Editing a nanobody against a DUF4469 domain protein

A lone arginine stands among the phenylalanines, aspartates and other strand residues that form a binding site on the DUF4469 domain-containing protein from the Patescibacteria group. A nanobody against this target was edited stepwise, each design being compared with the best so far, called the reference. Every structure, and every gain, loss or tie described here, was computed rather than measured.

Target sequence: MSDLKLEFLTLCDFAMTSSEGKLSVIGMFDRMFITQTPAKFLRFFIVAIISGKPDSEVKITYSVQSPVKKETLNPKEVNVKIGSGGRANLIVDVANFPLPETGEYKLFILANGKSLGSNSFFVSKTSTPSNKKTVN

Starting nanobody: QVQLVESGGGLVQAGGSLRLSCTASGRTDEISRNAWFRQAPGKEREFLATVSRSDGYTYYMDSVKGRFTISRDKGKNTVYLQMDSLKPEDTAVYYCTAMEKSANLRAYWGQGTQVTVSS

Folding the sequences together gives this model.
Amino acid sequence: MSDLKLEFLTLCDFAMTSSEGKLSVIGMFDRMFITQTPAKFLRFFIVAIISGKPDSEVKITYSVQSPVKKETLNPKEVNVKIGSGGRANLIVDVANFPLPETGEYKLFILANGKSLGSNSFFVSKTSTPSNKKTVN
Amino acid sequence: QVQLVESGGGLVQAGGSLRLSCTASGRTDEISRNAWFRQAPGKEREFLATVSRSDGYTYYMDSVKGRFTISRDKGKNTVYLQMDSLKPEDTAVYYCTAMEKSANLRAYWGQGTQVTVSS
């Protein structure tokens, strides 16, 4: 069994890693507001921290399911190298994300075909125009 | 490898404006985003704004939104920070960054340029 573990998973407005490996996560959120369906969320980032065997390589797959269990972000695959300290940062830039309905969406992370975990975010309707930019 | 050089810093009166420039050289085709940070004496480095190279999408921190504008000149591999309505609390060393297309967005940093806003 691998000892891979999902240590952190969030959505945010922006993220980056410094040359020293420090992760910056700006504007974390778990709720989006829209005035009508369908809608699109123009931009956000997915941030994950994965721990495992130092200096190993892992294949990471990420995907999102809508409240009706339909994939709204097709599964994406990336090879990630675990650092000498046993951790890796994964930062995904997501643009024009479809929001066909309100409710609970689930973000899934798999490593080497095996589920590491998931996190939820929520899309709510509002009568006050948030124009999908305000998600704090 | 990517090298970044900032310019345009200096001394300016409160309420004034400055435009910072950041010119990239080297493997600039590997850059996915640019950003500006600043660091005031005794404070932690602060993210200000970012721009995507692929579609020009921008994001600003609330402290500078409406006053600062990040932009790119695609032809010259240059990123700008237009700073308007400057305040003494904007006094800091300003750094530009360039982030790779890699999975964890490795960043390159310039050496910084000093901006001093007098009251």

In the starting model, the binder's CDR2 loop met target Arg43 through Ser52, Asp55 and Tyr57. Nearby, Arg33 of CDR1 paired with target Asp93. Binder Phe37, Phe47, Thr50, Met61, Met99 and Trp109 covered a hydrophobic patch formed by target Phe14, Met16 and Ile26, while the CDR3 backbone hydrogen-bonded to target Thr17 and Ile91.

The binder was first modified through Leu105→Met, and its predicted affinity rose. In CDR3, the leucine had rested against target Ile91. Methionine kept that contact, reached target Phe45 and made a backbone hydrogen bond with Thr17, although binder Trp109 left target Met16. The flexible, unbranched side chain may have let the loop settle more easily. This design became the reference.

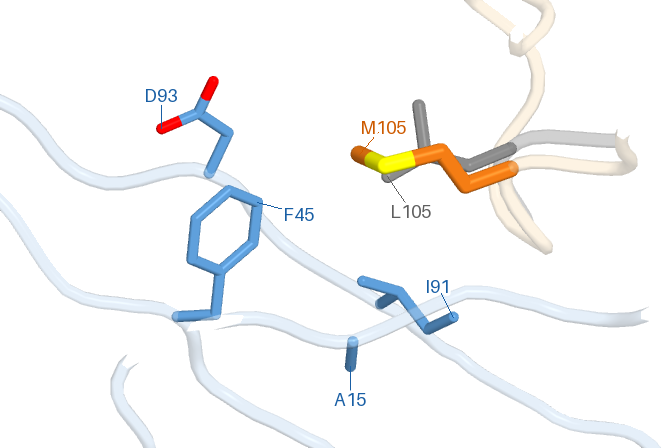
Leu105→Met near target Phe45 and Ile91, with the old side chain gray, the new one orange and target residues blue. Throughout, dashed lines are the polar contacts of just the one model drawn; some don't hold up in repeat predictions, and the text doesn't count them.

Computationally, the binder carrying Thr50→Ile, Ser52→His, Tyr57→Asn and Ala107→Ile bound far less well than the reference. In CDR2, Thr50 had touched target Phe14, and Ser52 and Tyr57 had engaged target Arg43. Ala107 in CDR3 had paired its backbone with target Thr17. No reliable binding geometry emerged, and no single edit could be blamed.

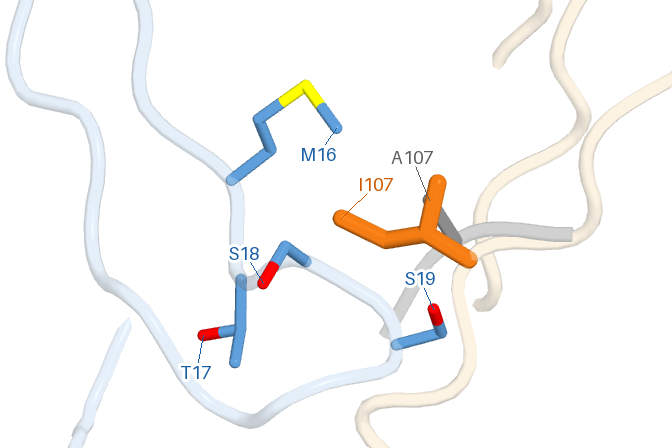
Ala107→Ile, laid onto the earlier design's pose, beside target Met16, Thr17, Ser18 and Ser19.

The design with Tyr57→Phe and Ala107→Leu was dropped, with weaker predicted binding. Phenylalanine lay against target Arg43 as tyrosine had. Leucine, however, only grazed target Thr17 and Ser18, and binder positions 105 and 107 both lost their backbone bonds to Thr17. Bulk at 107 may have pushed the chains apart, though the edits were not separated.

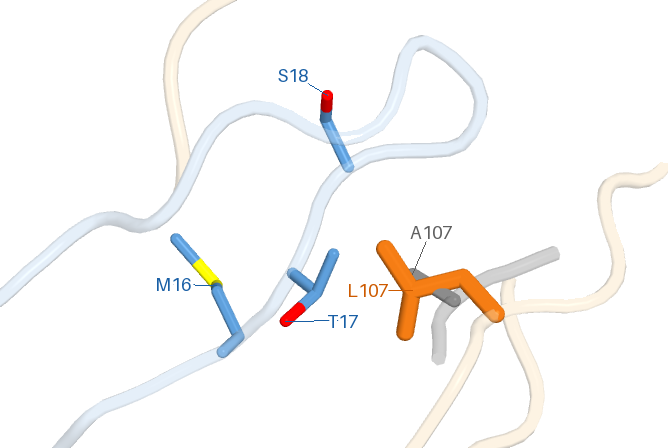
Ala107→Leu beside target Met16, Thr17 and Ser18.

As predicted by the calculation, Asp55→Tyr, Tyr57→His, Ala103→Val and Asn104→Gly together would make binding much weaker. The CDR2 edits replaced two partners of target Arg43, including its salt-bridging aspartate. The CDR3 edits altered residues whose backbones had bonded to target Ile91 and Thr17. The nanobody could not be placed with confidence, so its new contacts were unknown.

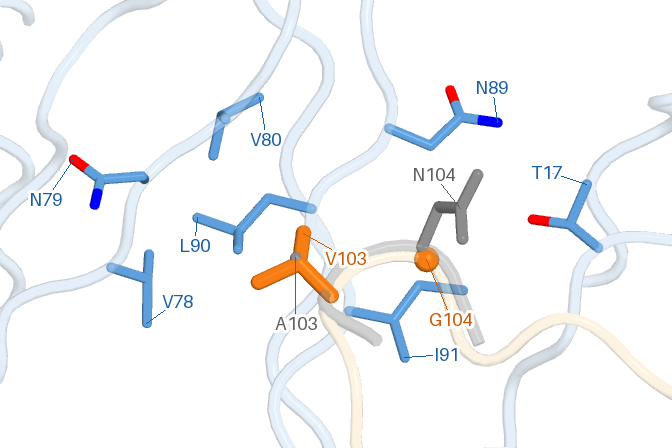
Ala103→Val and Asn104→Gly near target Thr17, Asn89 and Ile91.

With Thr50→Trp, Tyr57→Asp, Met105→Ser and Ala107→His, the binder's modelled affinity fell steeply. Large rings replaced small residues beside target Phe14 and Thr17, while shorter side chains replaced those lying against target Arg43, Phe45 and Ile91. Both crowding and lost packing were plausible, but the modelled complex was too uncertain to show either.

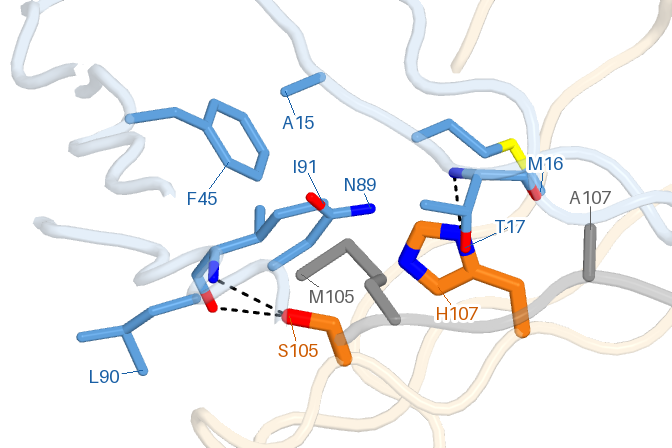
Met105→Ser and Ala107→His near target Met16, Thr17, Phe45 and Ile91.

In the computation, the binder carrying Arg106→Lys bound comparably to the reference. This CDR3 arginine had hydrogen-bonded to the backbone of target Ser18 and Ser19. Lysine kept only the packing against Ser19, which suggested that those bonds added little net strength. Arginine was retained.

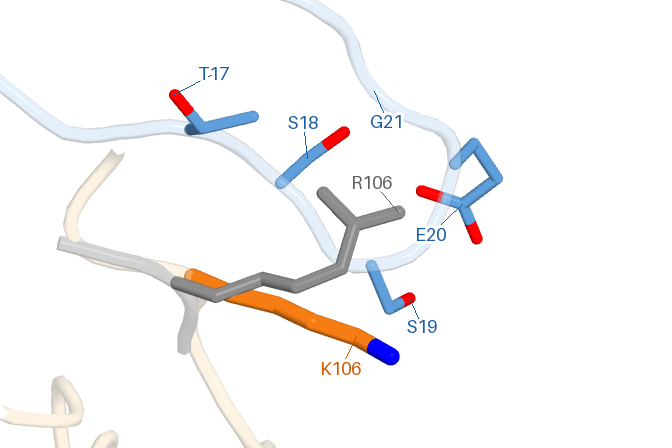
Arg106→Lys beside target Thr17, Ser18, Ser19 and Glu20.

The Arg33→Leu design was set aside, as it was predicted to bind worse. Leucine preserved the packing against target Phe14 and Phe45 and removed a positive charge near target Arg43, but gave up the salt bridge to Asp93. Elsewhere, binder Trp109 regained target Met16, and binder Arg106 lost its bond to Ser19. Hydrophobic contact alone seemed insufficient at position 33.

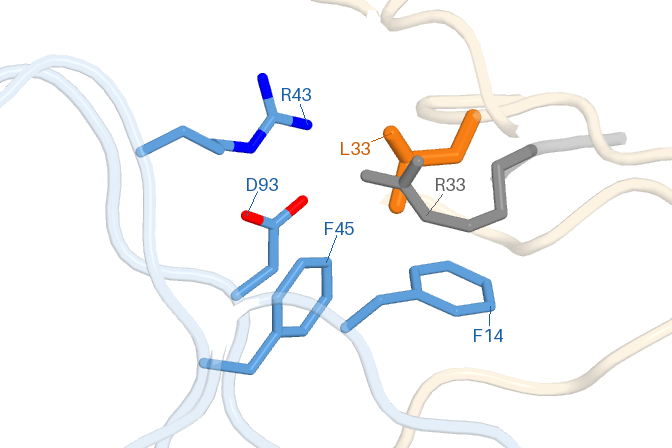
Arg33→Leu among target Phe14, Arg43, Phe45 and Asp93.

On the next prediction, Arg33→Glu would make binding weaker. Glutamate formed a salt bridge with target Arg43, but sat near the negative Asp93 and no longer lay against Phe14 or Phe45. Binder Trp109 again picked up target Met16. With opposite target charges so close together, reversing the binder's charge apparently traded one repulsion for another while sacrificing packing.

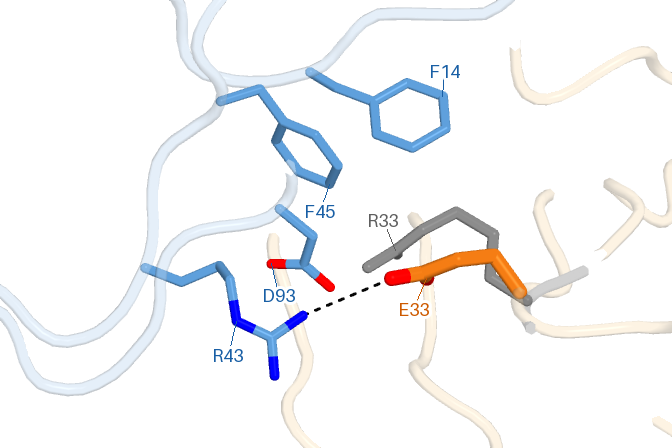
Arg33→Glu among target Phe14, Arg43, Phe45 and Asp93.

The binder was then modified through Tyr57→Asn and Asn104→Asp, and its predicted affinity rose sharply. Asn57 stayed against target Arg43 and hydrogen-bonded to it, while binder Ser52 lost its own bond there. Asp104 kept the earlier contacts with target Thr17 and Asn89, adding packing and a backbone-to-backbone bond with Thr17. Binder Arg106 also settled against Thr17, and binder Ala107 and Trp109 against target Met16. A closer fit along this strand may explain the gain, though neither edit was tested alone. Both entered the new reference.

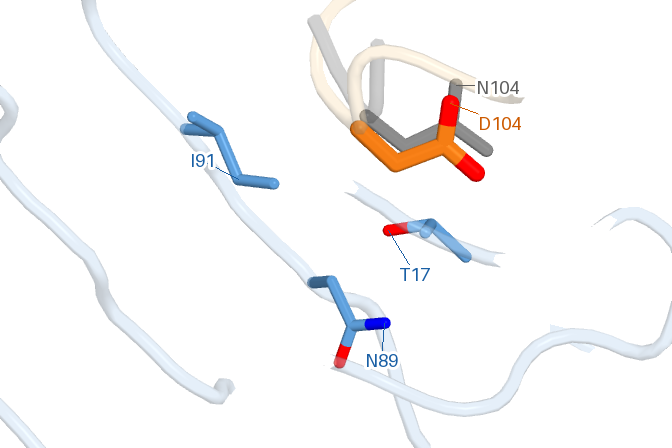
Asn104→Asp beside target Thr17, Asn89 and Ile91.

Computationally, the design with Arg33→Gly, Ser52→Thr, Asp55→Pro and Tyr59→Gln bound less well than the reference. Gly33 and Pro55 made no lasting contact, which removed the salt bridges to target Asp93 and Arg43, and Thr52 only brushed those residues. Gln59 bonded to the backbone of target Asp13 and Arg43, where tyrosine had both bonded to and leaned on Asp13. New packing by binder Ala35 and Phe37 against target Phe14 apparently fell short of compensating.

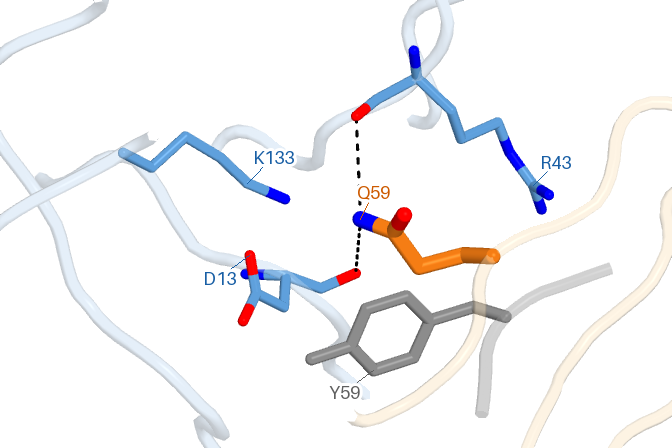
Tyr59→Gln with target Asp13, Arg43 and Lys133.

The design combining Tyr59→Asn, Ala103→Val, Asp104→Ser and Arg106→Pro was discarded, with far weaker binding expected. It changed the partner of target Asp13 along with CDR3 residues that had held target Ile91, Asn89 and Thr17 through Ser19. Proline might have distorted the loop, but there was no dependable model of the complex to confirm this.

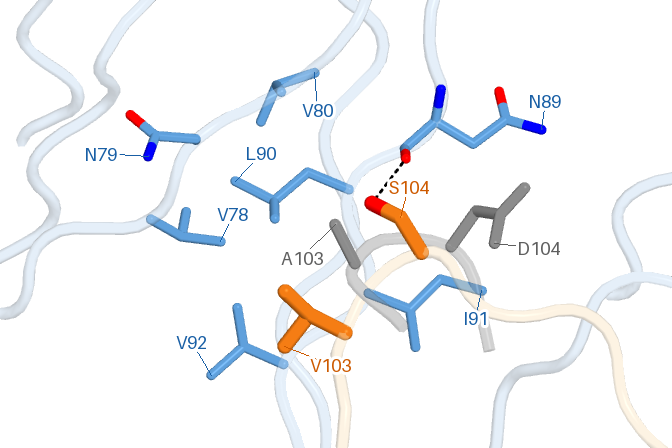
Ala103→Val and Asp104→Ser near target Asn79, Asn89 and Ile91.

By the model's estimate, Ala107→Val would make binding much weaker. Valine kept alanine's packing against target Met16 and its backbone bond with Thr17, and only the contact of binder Trp109 with Met16 disappeared. The contacts did not readily explain so large a drop. Still, every design that enlarged position 107 had fared worse, suggesting limited room.

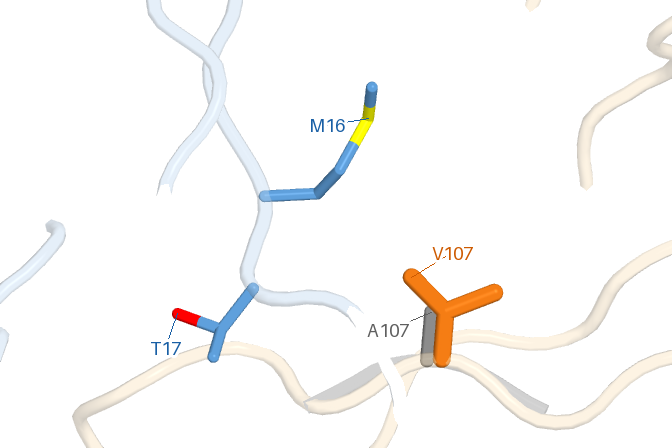
Ala107→Val beside target Met16 and Thr17.

After Ser52→Arg and Arg106→Pro, the binder's computed affinity fell sharply. Where serine had hardly reached target Arg43, Arg52 formed a salt bridge with target Asp93 and touched Ala95, but binder Asp55 lost its bridge to Arg43. Pro106 gave up the bonds to target Ser18 and Ser19, and neighbouring CDR3 packing against Met16 and Thr17 receded. The new charge pair seemed to be outweighed by these losses.

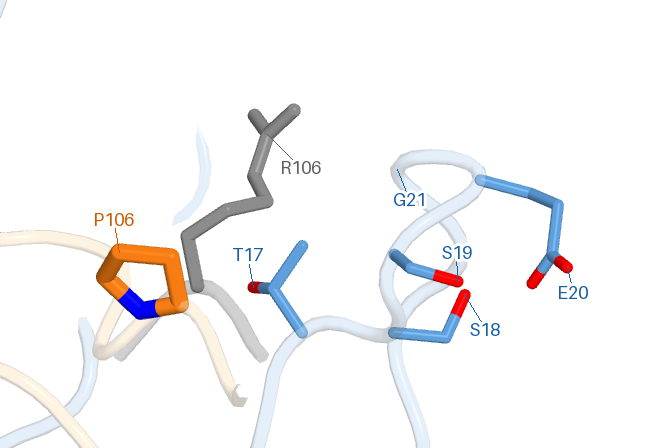
Arg106→Pro beside target Thr17, Ser18, Ser19 and Glu20.

In the model, the binder carrying Arg33→Trp bound about as well as the reference. Tryptophan kept the contacts with target Phe14 and Phe45, lay against Arg43 and Asp93, and hydrogen-bonded to Asp93. Binder Ser52 replaced Asn57 in bonding to target Arg43. Broader packing and relief from charge repulsion plausibly balanced the lost salt bridge. The reference stayed unchanged.

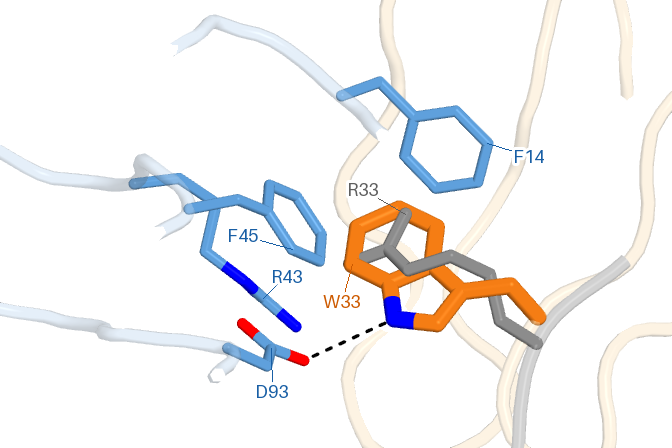
Arg33→Trp among target Phe14, Arg43, Phe45 and Asp93.

The design combining Arg33→Trp, Asn57→Tyr, Met99→Ile and Met105→Gly was kept as the new reference, with stronger predicted binding. Trp33 made the contacts just described, and Tyr57 rested against target Arg43 while binder Ser52 supplied the hydrogen bond. In CDR3, Ile99 covered target Phe14 and Met16 as methionine had. Gly105 retained the backbone bond to target Thr17 but surrendered the packing against Phe45 and Ile91. Since Trp33 alone had been neutral, the gain presumably needed at least one other edit, but the contacts did not reveal which.

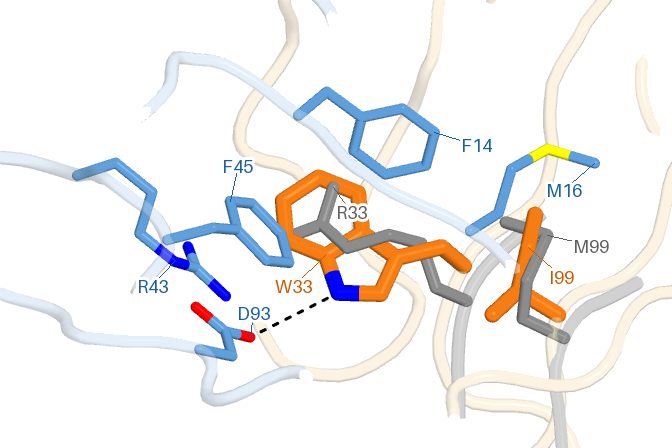
Arg33→Trp and Met99→Ile with target Phe14, Met16, Arg43, Phe45 and Asp93.

On the following prediction, Trp33→Val with Asp104→Met would make binding far weaker. Valine could offer neither tryptophan's broad surface nor its hydrogen bond to target Asp93, and methionine put a long nonpolar chain where aspartate had met target Thr17 and Asn89. Either might have mattered, but the binding geometry remained unresolved.

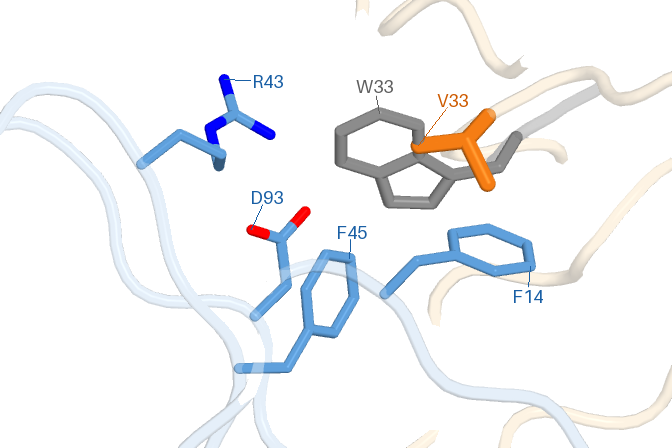
Trp33→Val among target Phe14, Arg43, Phe45 and Asp93.

The binder was modified through Trp33→Tyr and Ile99→Trp, and its predicted affinity dropped steeply. Tyr33 still lay against target Phe14 and Phe45 and bonded to both Arg43 and Asp93, while Trp99 still covered target Phe14 and Met16. However, binder Ser52, Asp104 and Gly105 lost their respective contacts with target Arg43, Asn89 and Thr17. The larger ring at 99 may have displaced CDR3, although its effect was not isolated.

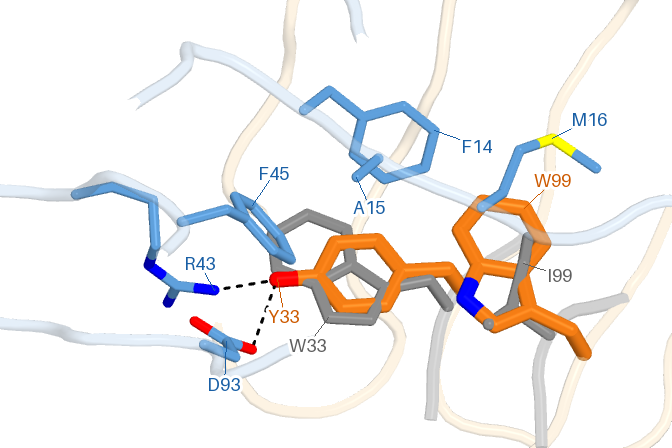
Trp33→Tyr and Ile99→Trp with target Phe14, Met16, Arg43, Phe45 and Asp93.

The best design overall differed from the start by Arg33→Trp, Met99→Ile, Asn104→Asp and Leu105→Gly, position 57 having returned to tyrosine. It was predicted to bind far better than the starting nanobody, with a confidently modelled interface.

Final nanobody: QVQLVESGGGLVQAGGSLRLSCTASGRTDEISWNAWFRQAPGKEREFLATVSRSDGYTYYMDSVKGRFTISRDKGKNTVYLQMDSLKPEDTAVYYCTAIEKSADGRAYWGQGTQVTVSS

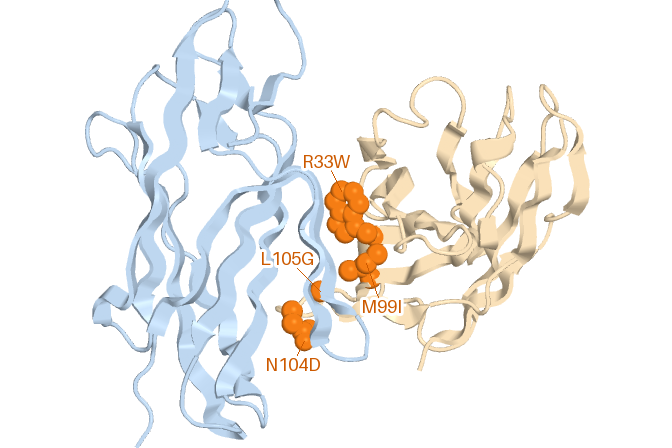
The whole final complex, with the target pale blue, the binder pale orange and side chains that differ from the start as orange spheres.

The predictions favored a binder that covered target Phe14, Met16 and Ile26 with hydrophobic side chains, here Phe37, Phe47, Ile99 and Trp109, and bonded its CDR3 backbone to target Thr17 and Ile91. That loop did best with alanine at 103 and 107, aspartate at 104 and an unbranched or absent side chain at 105, though several of these choices were tested only in combination. Either arginine or lysine served at 106.

At binder position 33, they favored a large residue able both to cover the target's phenylalanines and to bond with Asp93, namely tryptophan or arginine. Binder Ser52, Asp55 and tyrosine or asparagine at 57 suited target Arg43, and binder Tyr59 suited target Asp13. They argued against leucine or glutamate at 33 and added bulk at 107, and, less certainly, against proline at 106, tryptophan at 99 and losing the Asp55 salt bridge.